# Reading the interface between a minibinder and an ArsR family regulator

The surface this binder covers belongs to a bacterial DNA-binding transcriptional regulator of the ArsR family. It takes in the end of one helix and the loop after it, a pair of arginines on strands, and the face of a later helix where hydrophobic and charged side chains mingle. The binder, 88 residues long, meets it with its first two helices.

Target sequence: MTPSLSAPTEVGGLHRCAEQGPEESRPAEARDRLLRAEEASRLADLFRLLGDPTRAQLLYALLESGELCVCDLASVVEVTDTAVSHALRLLRTAGIVTSRRSGRMIYYRLADAHVRMLLDLSREHLRHELPRHEHFTAYPVEGA

Starting binder: SAMERYLGMLERMMQKAERFARRYSRMIRDAVRSGDREFAGALMAEARQYYALMHDFLSQARRRPARAGSPAGVRFVDRLLRRLRALQ

Folding the sequences together gives this model.
């Protein structure tokens, strides 16, 4: 079997055909591994969801504490219970947090080990890669 | 050096896994003591998934010191993998 390039490597003085080996295959490999449009949209939605400072603080609080109720989350992040409940609803709908009832209390925790790993790596990235900035303040989230 | 910073990052990731393990172990014990078998089971499954992901991460991370010809770096990551097994 001849290579994907023709056996004759020289046609009328054309040099590029014979010398386009590994670099010519890079675009084809990229296309073969490209995210499907649906997957790209879902990934973008995930990052859009994570790209809110208040939701990020809530996720980190859950990562470090394991499990917290709404009141504890609101106290830790210093926002209203309503804002926390709204954010948790968005995160639960997306499958990022899960809840359980214990008596009269509802407790939240991270639902997905992949999200835990992402948050851990993101925190490490911030330690070394981003310029130092003034701290962002958590802001109440109004409605969806 | 770049290798030292890289291995330091892996050490900090392992420390996060150890904190996770301590918290989940407590939550699991509490769930068992209260008779909540379904919750205890869910927590154990979540922990198992996290440890598997951390294992894959460290196993892949091992490639960098191996490719750089750093036996000390490879041994460092192997020690992290042993620490991870000890959590399970």
């Amino acid at each position: 079997m001849t290579p994907s390039l023709s056996a004759p490597t020289e046609v009328g003085g054309l040099h590029r055909c014979a010398e386009q080996g590994p670099e010519e295959s890079r675009p084809a490999e990229a296309r073969d591994r490209l995210l499907r449009a649906e997957e790209a949209s879902r990934l973008a939605d995930l990052f859009r969801l994570l790209g809110d400072p208040t939701r990020a603080q809530l996720l980190y609080a859950l990562l470090e504490s394991g499990e917290l109720c709404v009141c504890d989350l609101a106290s830790v992040v210093e926002v209203t219970d309503t804002a926390v409940s709204h954010a948790l609803r968005l995160l639960r709908t997306a499958g990022i947090v899960t809840s359980r009832r214990s008596g009269r209390m509802i407790y939240y925790r991270l639902a997905d080990a992949h999200v835990r790993m992402l948050l851990d790596l993101s925190r490490e990235h911030l330690r070394h890669e981003l310029p130092r900035h003034e701290h962002f303040t958590a802001y109440p989230v109004e409605g969806a | 050096s770049a290798m030292e910073r890289y291995l330091g990052m892996l050490e900090r990731m392992m420390q996060k896994a150890e904190r996770f393990a301590r918290r989940y172990s407590r939550m699991i014990r509490d769930a068992v003591r209260s008779g909540d078998r379904e919750f205890a089971g869910a927590l154990m499954a979540e922990a198992r998934q996290y440890y598997a992901l951390m294992h894959d991460f460290l196993s892949q991370a091992r490639r960098r010191p191996a490719r750089a010809g750093s036996p000390a770096g490879v041994r460092f990551v192997d020690r992290l993998l042993r620490r991870l097994r000890a959590l399970q």

All structures and binding changes described here are computed, not measured. Each trial makes one substitution in the binder and compares the result with the baseline, the best design up to that point.

## 1. Phe39 to Trp

In silico, Phe39 to Trp should sharply lower affinity for the target. Phe39, on the binder's helix 2, lies against the target's strand residues Arg100 and Arg109. Tryptophan keeps both contacts, but the binder's Leu43 loses touch with Arg109. The larger ring may crowd this corner, though the contacts hardly explain so large a drop.

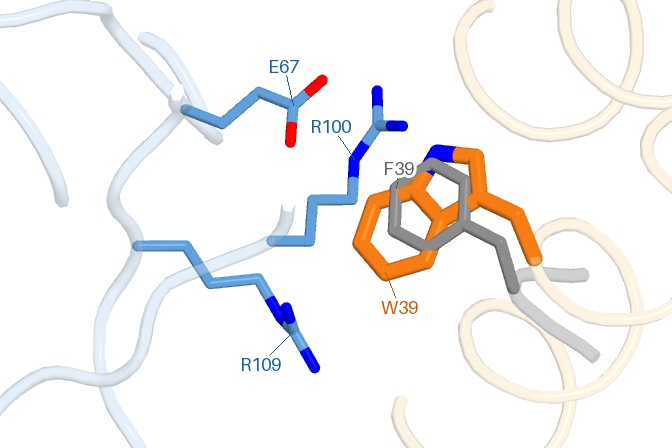
Phe39 to Trp near the target's Glu67, Arg100 and Arg109, with the old side chain gray, the new one orange and target residues blue. These views use one predicted model apiece and draw its polar contacts as dashes; the text follows the consensus of the predictions, so the two can differ.

## 2. Leu43 to Gln

The Leu43 to Gln variant is predicted to bind much worse. One turn further along helix 2, leucine rests against the target's Arg109, whose side chain offers a nonpolar stem as well as a charged tip. Polar glutamine may suit that stem poorly, but the variant has no reliable modelled placement in which to check.

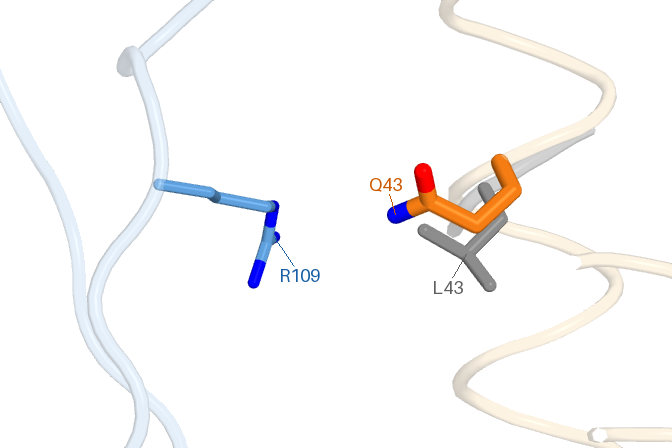
Leu43 to Gln beside the target's Arg109.

## 3. Phe20 to Met

Once Phe20 becomes Met, the binder is expected to grip the target far more loosely than the baseline does. Phe20, on helix 1, packs against the target's Arg116, and aromatic rings are good partners for arginine's flat, charged end. Methionine is hydrophobic but has no ring. That may be the cause, although the prediction settles on no dependable arrangement.

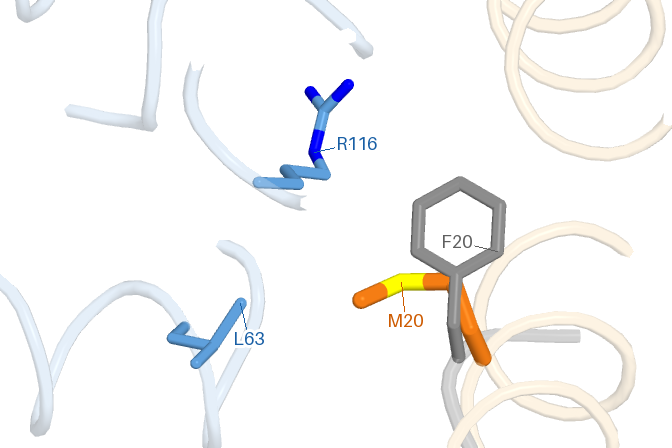
Phe20 to Met near the target's Leu63 and Arg116.

## 4. Glu46 to Lys

According to the structural model, Glu46 to Lys greatly decreases binding. The glutamate, on helix 2, forms a salt bridge with the target's Arg109. How the variant would sit is uncertain, but reversing the charge presumably replaces attraction with repulsion.

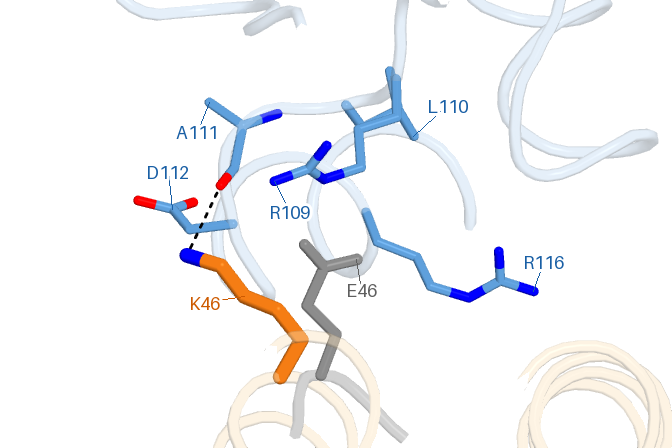
Glu46 to Lys with the target's Arg109, Ala111 and Arg116.

## 5. Phe39 to Arg

In silico, Phe39 to Arg should lower affinity. The arginine still packs on the target's Arg100 and adds a salt bridge to its Glu67. However, it gives up the ring's packing on Arg109 and brings positive charge close to both target arginines, which probably outweighs the new pairing.

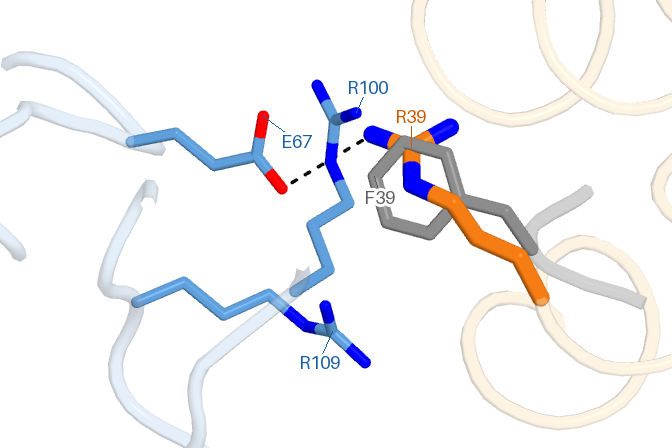
Phe39 to Arg among the target's Glu67, Arg100 and Arg109.

## 6. Met14 to Leu

The Met14 to Leu variant is predicted to bind about as well as the baseline. Neither side chain makes lasting contact with the target from this helix 1 position. Elsewhere, the binder's Arg23 gains a hydrogen bond to the backbone of the target's Leu63, and its Tyr50 touches the target's Met117, with no evident benefit. Met14 stays.

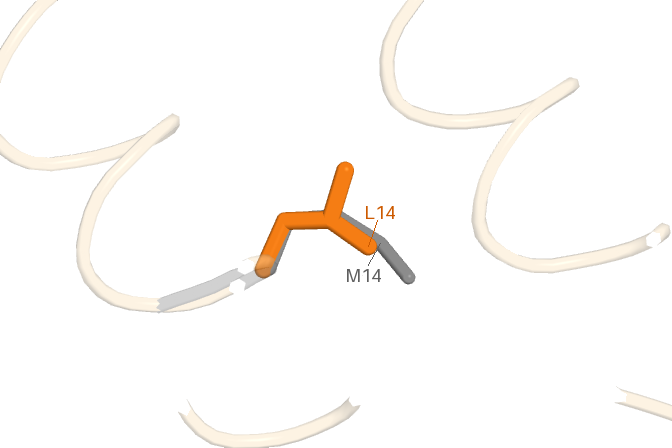
Met14 to Leu, with no target residue near enough to draw.

## 7. Met27 to Phe

With Met27 changed to Phe, the binder is expected to hold the target much more loosely. Methionine reaches from helix 1 to the target's loop at Gly66 and Glu67, whereas phenylalanine meets only Gly66. The binder's Arg23 also leaves the target's Ser65 and approaches the like-charged Arg116, and Leu43 again loses Arg109. A rigid ring seems to fit this loop less well than a flexible chain.

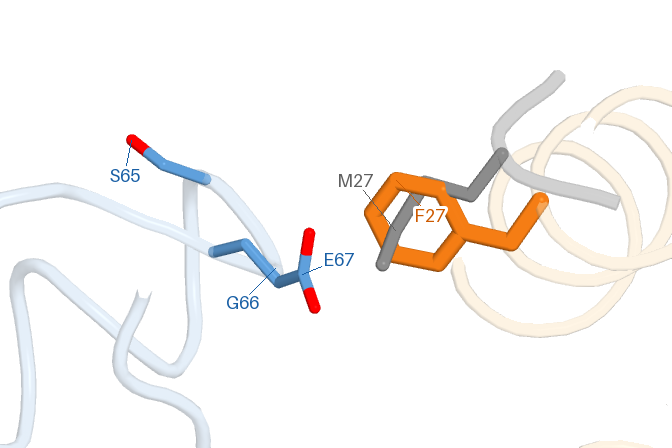
Met27 to Phe against the target's Ser65, Gly66 and Glu67.

## 8. Arg12 to Glu

According to the structural model, Arg12 to Glu decreases binding. Arg12, on helix 1, forms a salt bridge with the target's Glu124 while lying against the like-charged Arg127. Glutamate removes that positive pairing but puts acid beside acid at Glu124, apparently a poor exchange. New packing on the target's Met117 by the binder's Met13, Leu53 and Phe57 does not compensate.

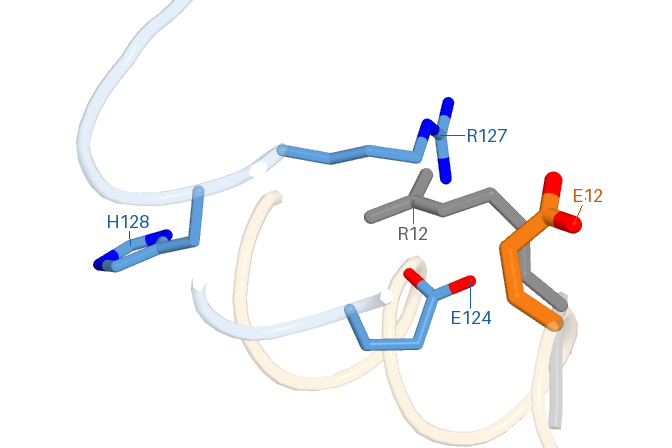
Arg12 to Glu near the target's Glu124, Arg127 and His128.

## 9. Glu46 to Gln

In silico, Glu46 to Gln should weaken binding. Glutamine keeps the length of glutamate and hydrogen bonds to the target's Arg109 and to the backbone of Leu110 and Ala111, but the salt bridge is gone. A neutral residue costs less than lysine did, which suggests that charge matters here.

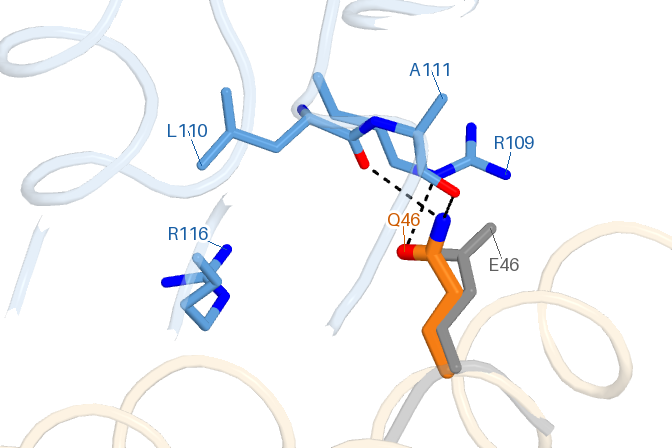
Glu46 to Gln with the target's Arg109, Leu110 and Ala111.

## 10. Tyr50 to Ala

The Tyr50 to Ala variant is predicted to bind better. Tyrosine, on helix 2, packs on the target's Arg116 and hydrogen bonds to Asp120, while alanine only grazes Ala113 and Arg116. The binder's Tyr24 also loses its hydrogen bond to Arg116, and Met27 its contact with Gly66, but Leu53 and Phe57 gain packing on the target's Met117.

Removing bulk may let helix 2 settle more comfortably. The Met117 contacts cannot be the whole story, since they also appeared in trial 8. Ala50 is carried into the new baseline.

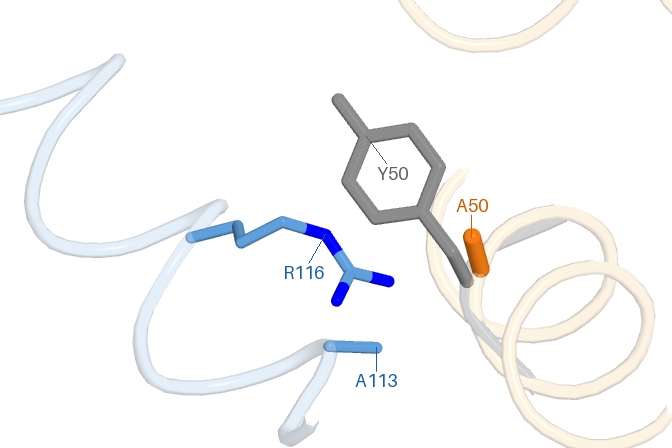
Tyr50 to Ala near the target's Ala113 and Arg116, with the old binder laid onto the new pose.

## 11. Phe57 to Leu

Once Phe57 becomes Leu, the binder is expected to grip more loosely than the new baseline. From helix 2, phenylalanine spans the target's hydrophobic Met117 and Leu121. Leucine retains only Met117, so it is probably too small to cover this patch.

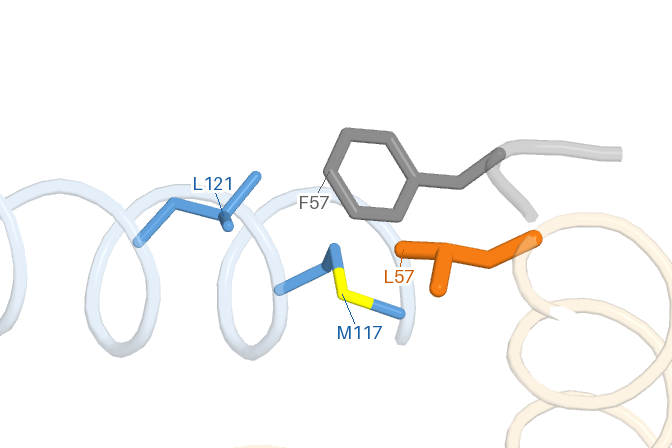
Phe57 to Leu facing the target's Met117 and Leu121.

## 12. Glu46 to Asp

According to the structural model, Glu46 to Asp greatly decreases binding. Aspartate keeps the salt bridge with the target's Arg109 but loses the packing on Ala111 that glutamate makes in this baseline. Being one carbon shorter, it may also reach the arginine less comfortably. Taken together, the variants at this position suggest that both charge and length count.

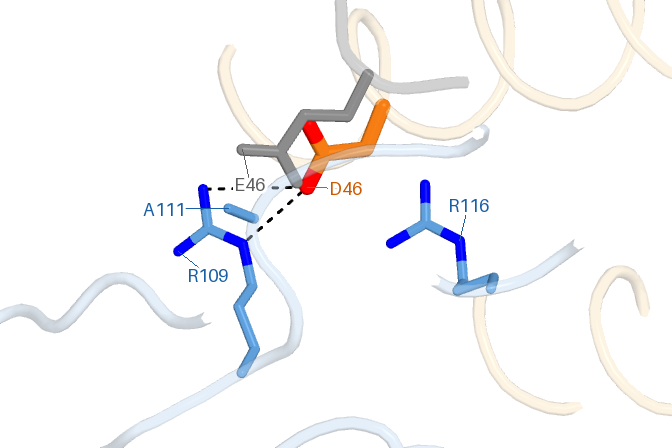
Glu46 to Asp with the target's Arg109, Ala111 and Arg116.

## 13. Phe20 to Val

In silico, Phe20 to Val should lower affinity steeply. Short, branched valine scarcely reaches the target's Arg116, and the binder shifts position. Its Met13 comes away from the target's Asp120, and its Lys16 stops packing on Asp120 and Glu124. The ring may therefore help seat much of helix 1.

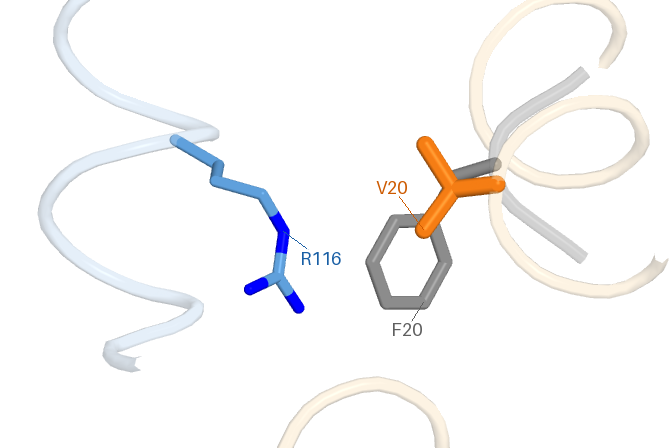
Phe20 to Val beside the target's Arg116.

## 14. Phe20 to Gln

The Phe20 to Gln variant is predicted to bind much worse. Glutamine, too, only brushes the target's Arg116. The binder's Tyr24 regains its hydrogen bond to that arginine and Gln49 touches the target's Ala113, while Glu46 loses Ala111. Methionine, valine and glutamine differ in size and polarity, but all lack the aromatic face, the likeliest common cause.

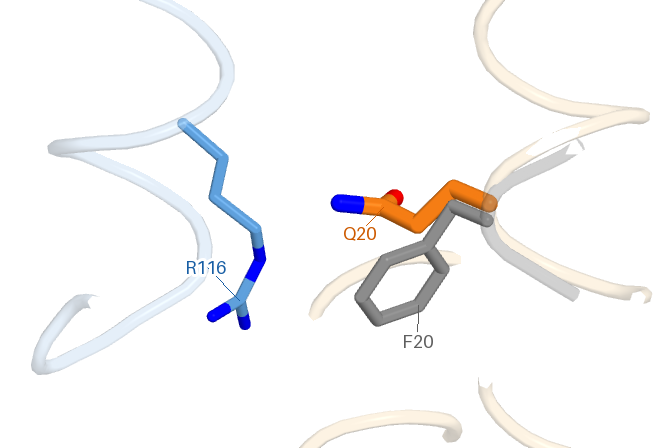
Phe20 to Gln beside the target's Arg116.

## 15. Arg23 to Met

With Arg23 changed to Met, the binder is expected to grip more tightly than the baseline does. On helix 1, arginine packs on the target's Glu64 and Ser65 and hydrogen bonds to the Glu64 backbone. Methionine gives up that bond and lies against Ser65 and Gly66. A slim, neutral chain may follow this surface well while avoiding the cost of partly burying a charge. Met23 joins Ala50 in the baseline.

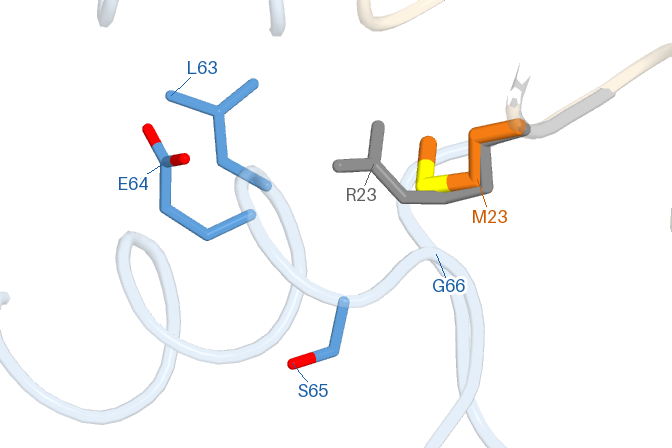
Arg23 to Met along the target's Glu64, Ser65 and Gly66.

## 16. Met23 to Tyr

According to the structural model, Met23 to Tyr strongly decreases binding. Tyrosine keeps the packing on the target's Ser65 and Gly66 and adds hydrogen bonds to the backbone of Ser65 and Glu67. Further away, the binder's Lys16 gains a salt bridge to the target's Asp120, but both it and Met13 stop packing on Glu124. The binder's Asp36 also loses a salt bridge to the target's Arg100. The bulky ring may win its local bonds at the expense of the overall fit.

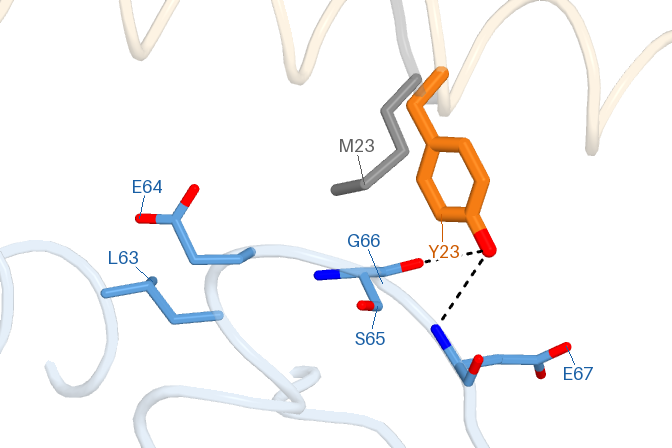
Met23 to Tyr along the target's Ser65, Gly66 and Glu67.

## 17. Phe39 to Asp

In silico, Phe39 to Asp should lower affinity considerably. An acid might seem a natural partner for arginines, yet aspartate only skims the target's Arg100 and Arg101, where the ring packed on Arg100. The binder's Met13 and Lys16 also lose the target's Glu124, salt bridge included, and gains by its Arg19 and Leu43 do not make up for the losses. Since larger, positive and negative replacements all fare worse, phenylalanine's particular size and shape seem to matter.

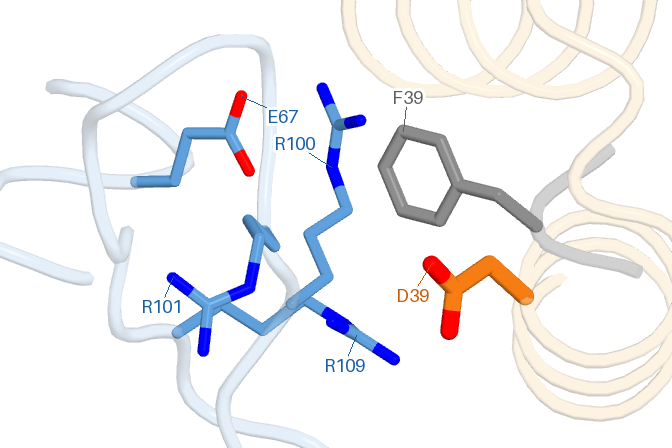
Phe39 to Asp near the target's Arg100, Arg101 and Arg109.

## 18. Arg12 to Glu

The Arg12 to Glu variant, now made alongside Ala50 and Met23, is predicted to bind worse. As in trial 8, the salt bridge to the target's Glu124 gives way to a meeting of like charges. This time the binder's Met9 and Met13 lose their packing on Glu124 too. The repeated result supports a preference for positive charge here.

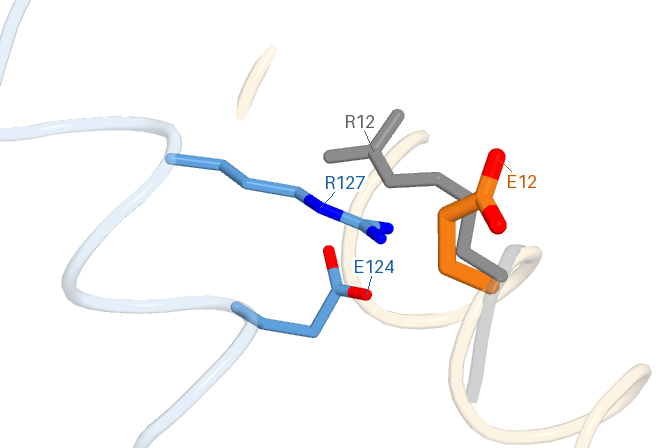
Arg12 to Glu near the target's Glu124 and Arg127.

## What this target wants from a binder

The best design carries Tyr50 to Ala and Arg23 to Met. It is predicted to bind better than the starting design, with a confidently modelled interface.

Final binder: SAMERYLGMLERMMQKAERFARMYSRMIRDAVRSGDREFAGALMAEARQAYALMHDFLSQARRRPARAGSPAGVRFVDRLLRRLRALQ

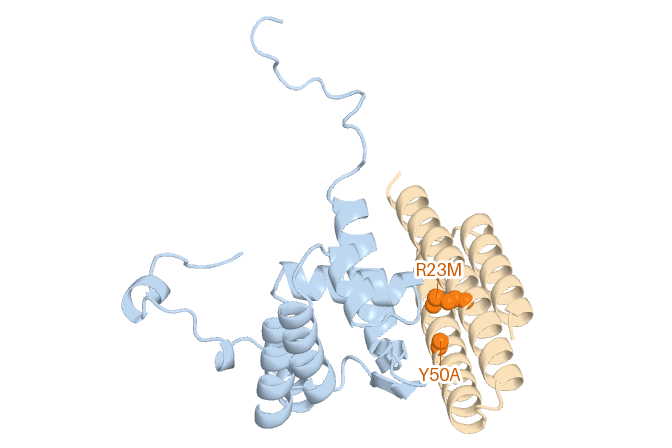
The final complex, with the target pale blue, the binder pale orange and the substituted Ala50 and Met23 side chains as orange spheres.

The predictions favor phenylalanine at three binder positions: 20 against the target's Arg116, 39 against Arg100, and 57 across Met117 and Leu121. They also favor matched charges, with Arg12 facing the target's Glu124 and the full length of Glu46 reaching Arg109. Leu43 is preferred over glutamine, although it makes no steady target contact in the final complex.

Beside the target's Ser65 and Gly66, flexible methionines are favored at binder positions 23 and 27, and near Arg116 a small alanine does better than tyrosine at position 50. The binder's Met13 and Leu53 add packing, and its Lys16, Arg19 and Asp36 add salt bridges, though none of these is tested by substitution.

The predictions argue against aromatic bulk at positions 23, 27 and 50, against replacing the three phenylalanines, and against reversing the charge at 12 or 46. They also caution against chasing polar contacts, since both retained substitutions give up a hydrogen bond, apparently for a better fit.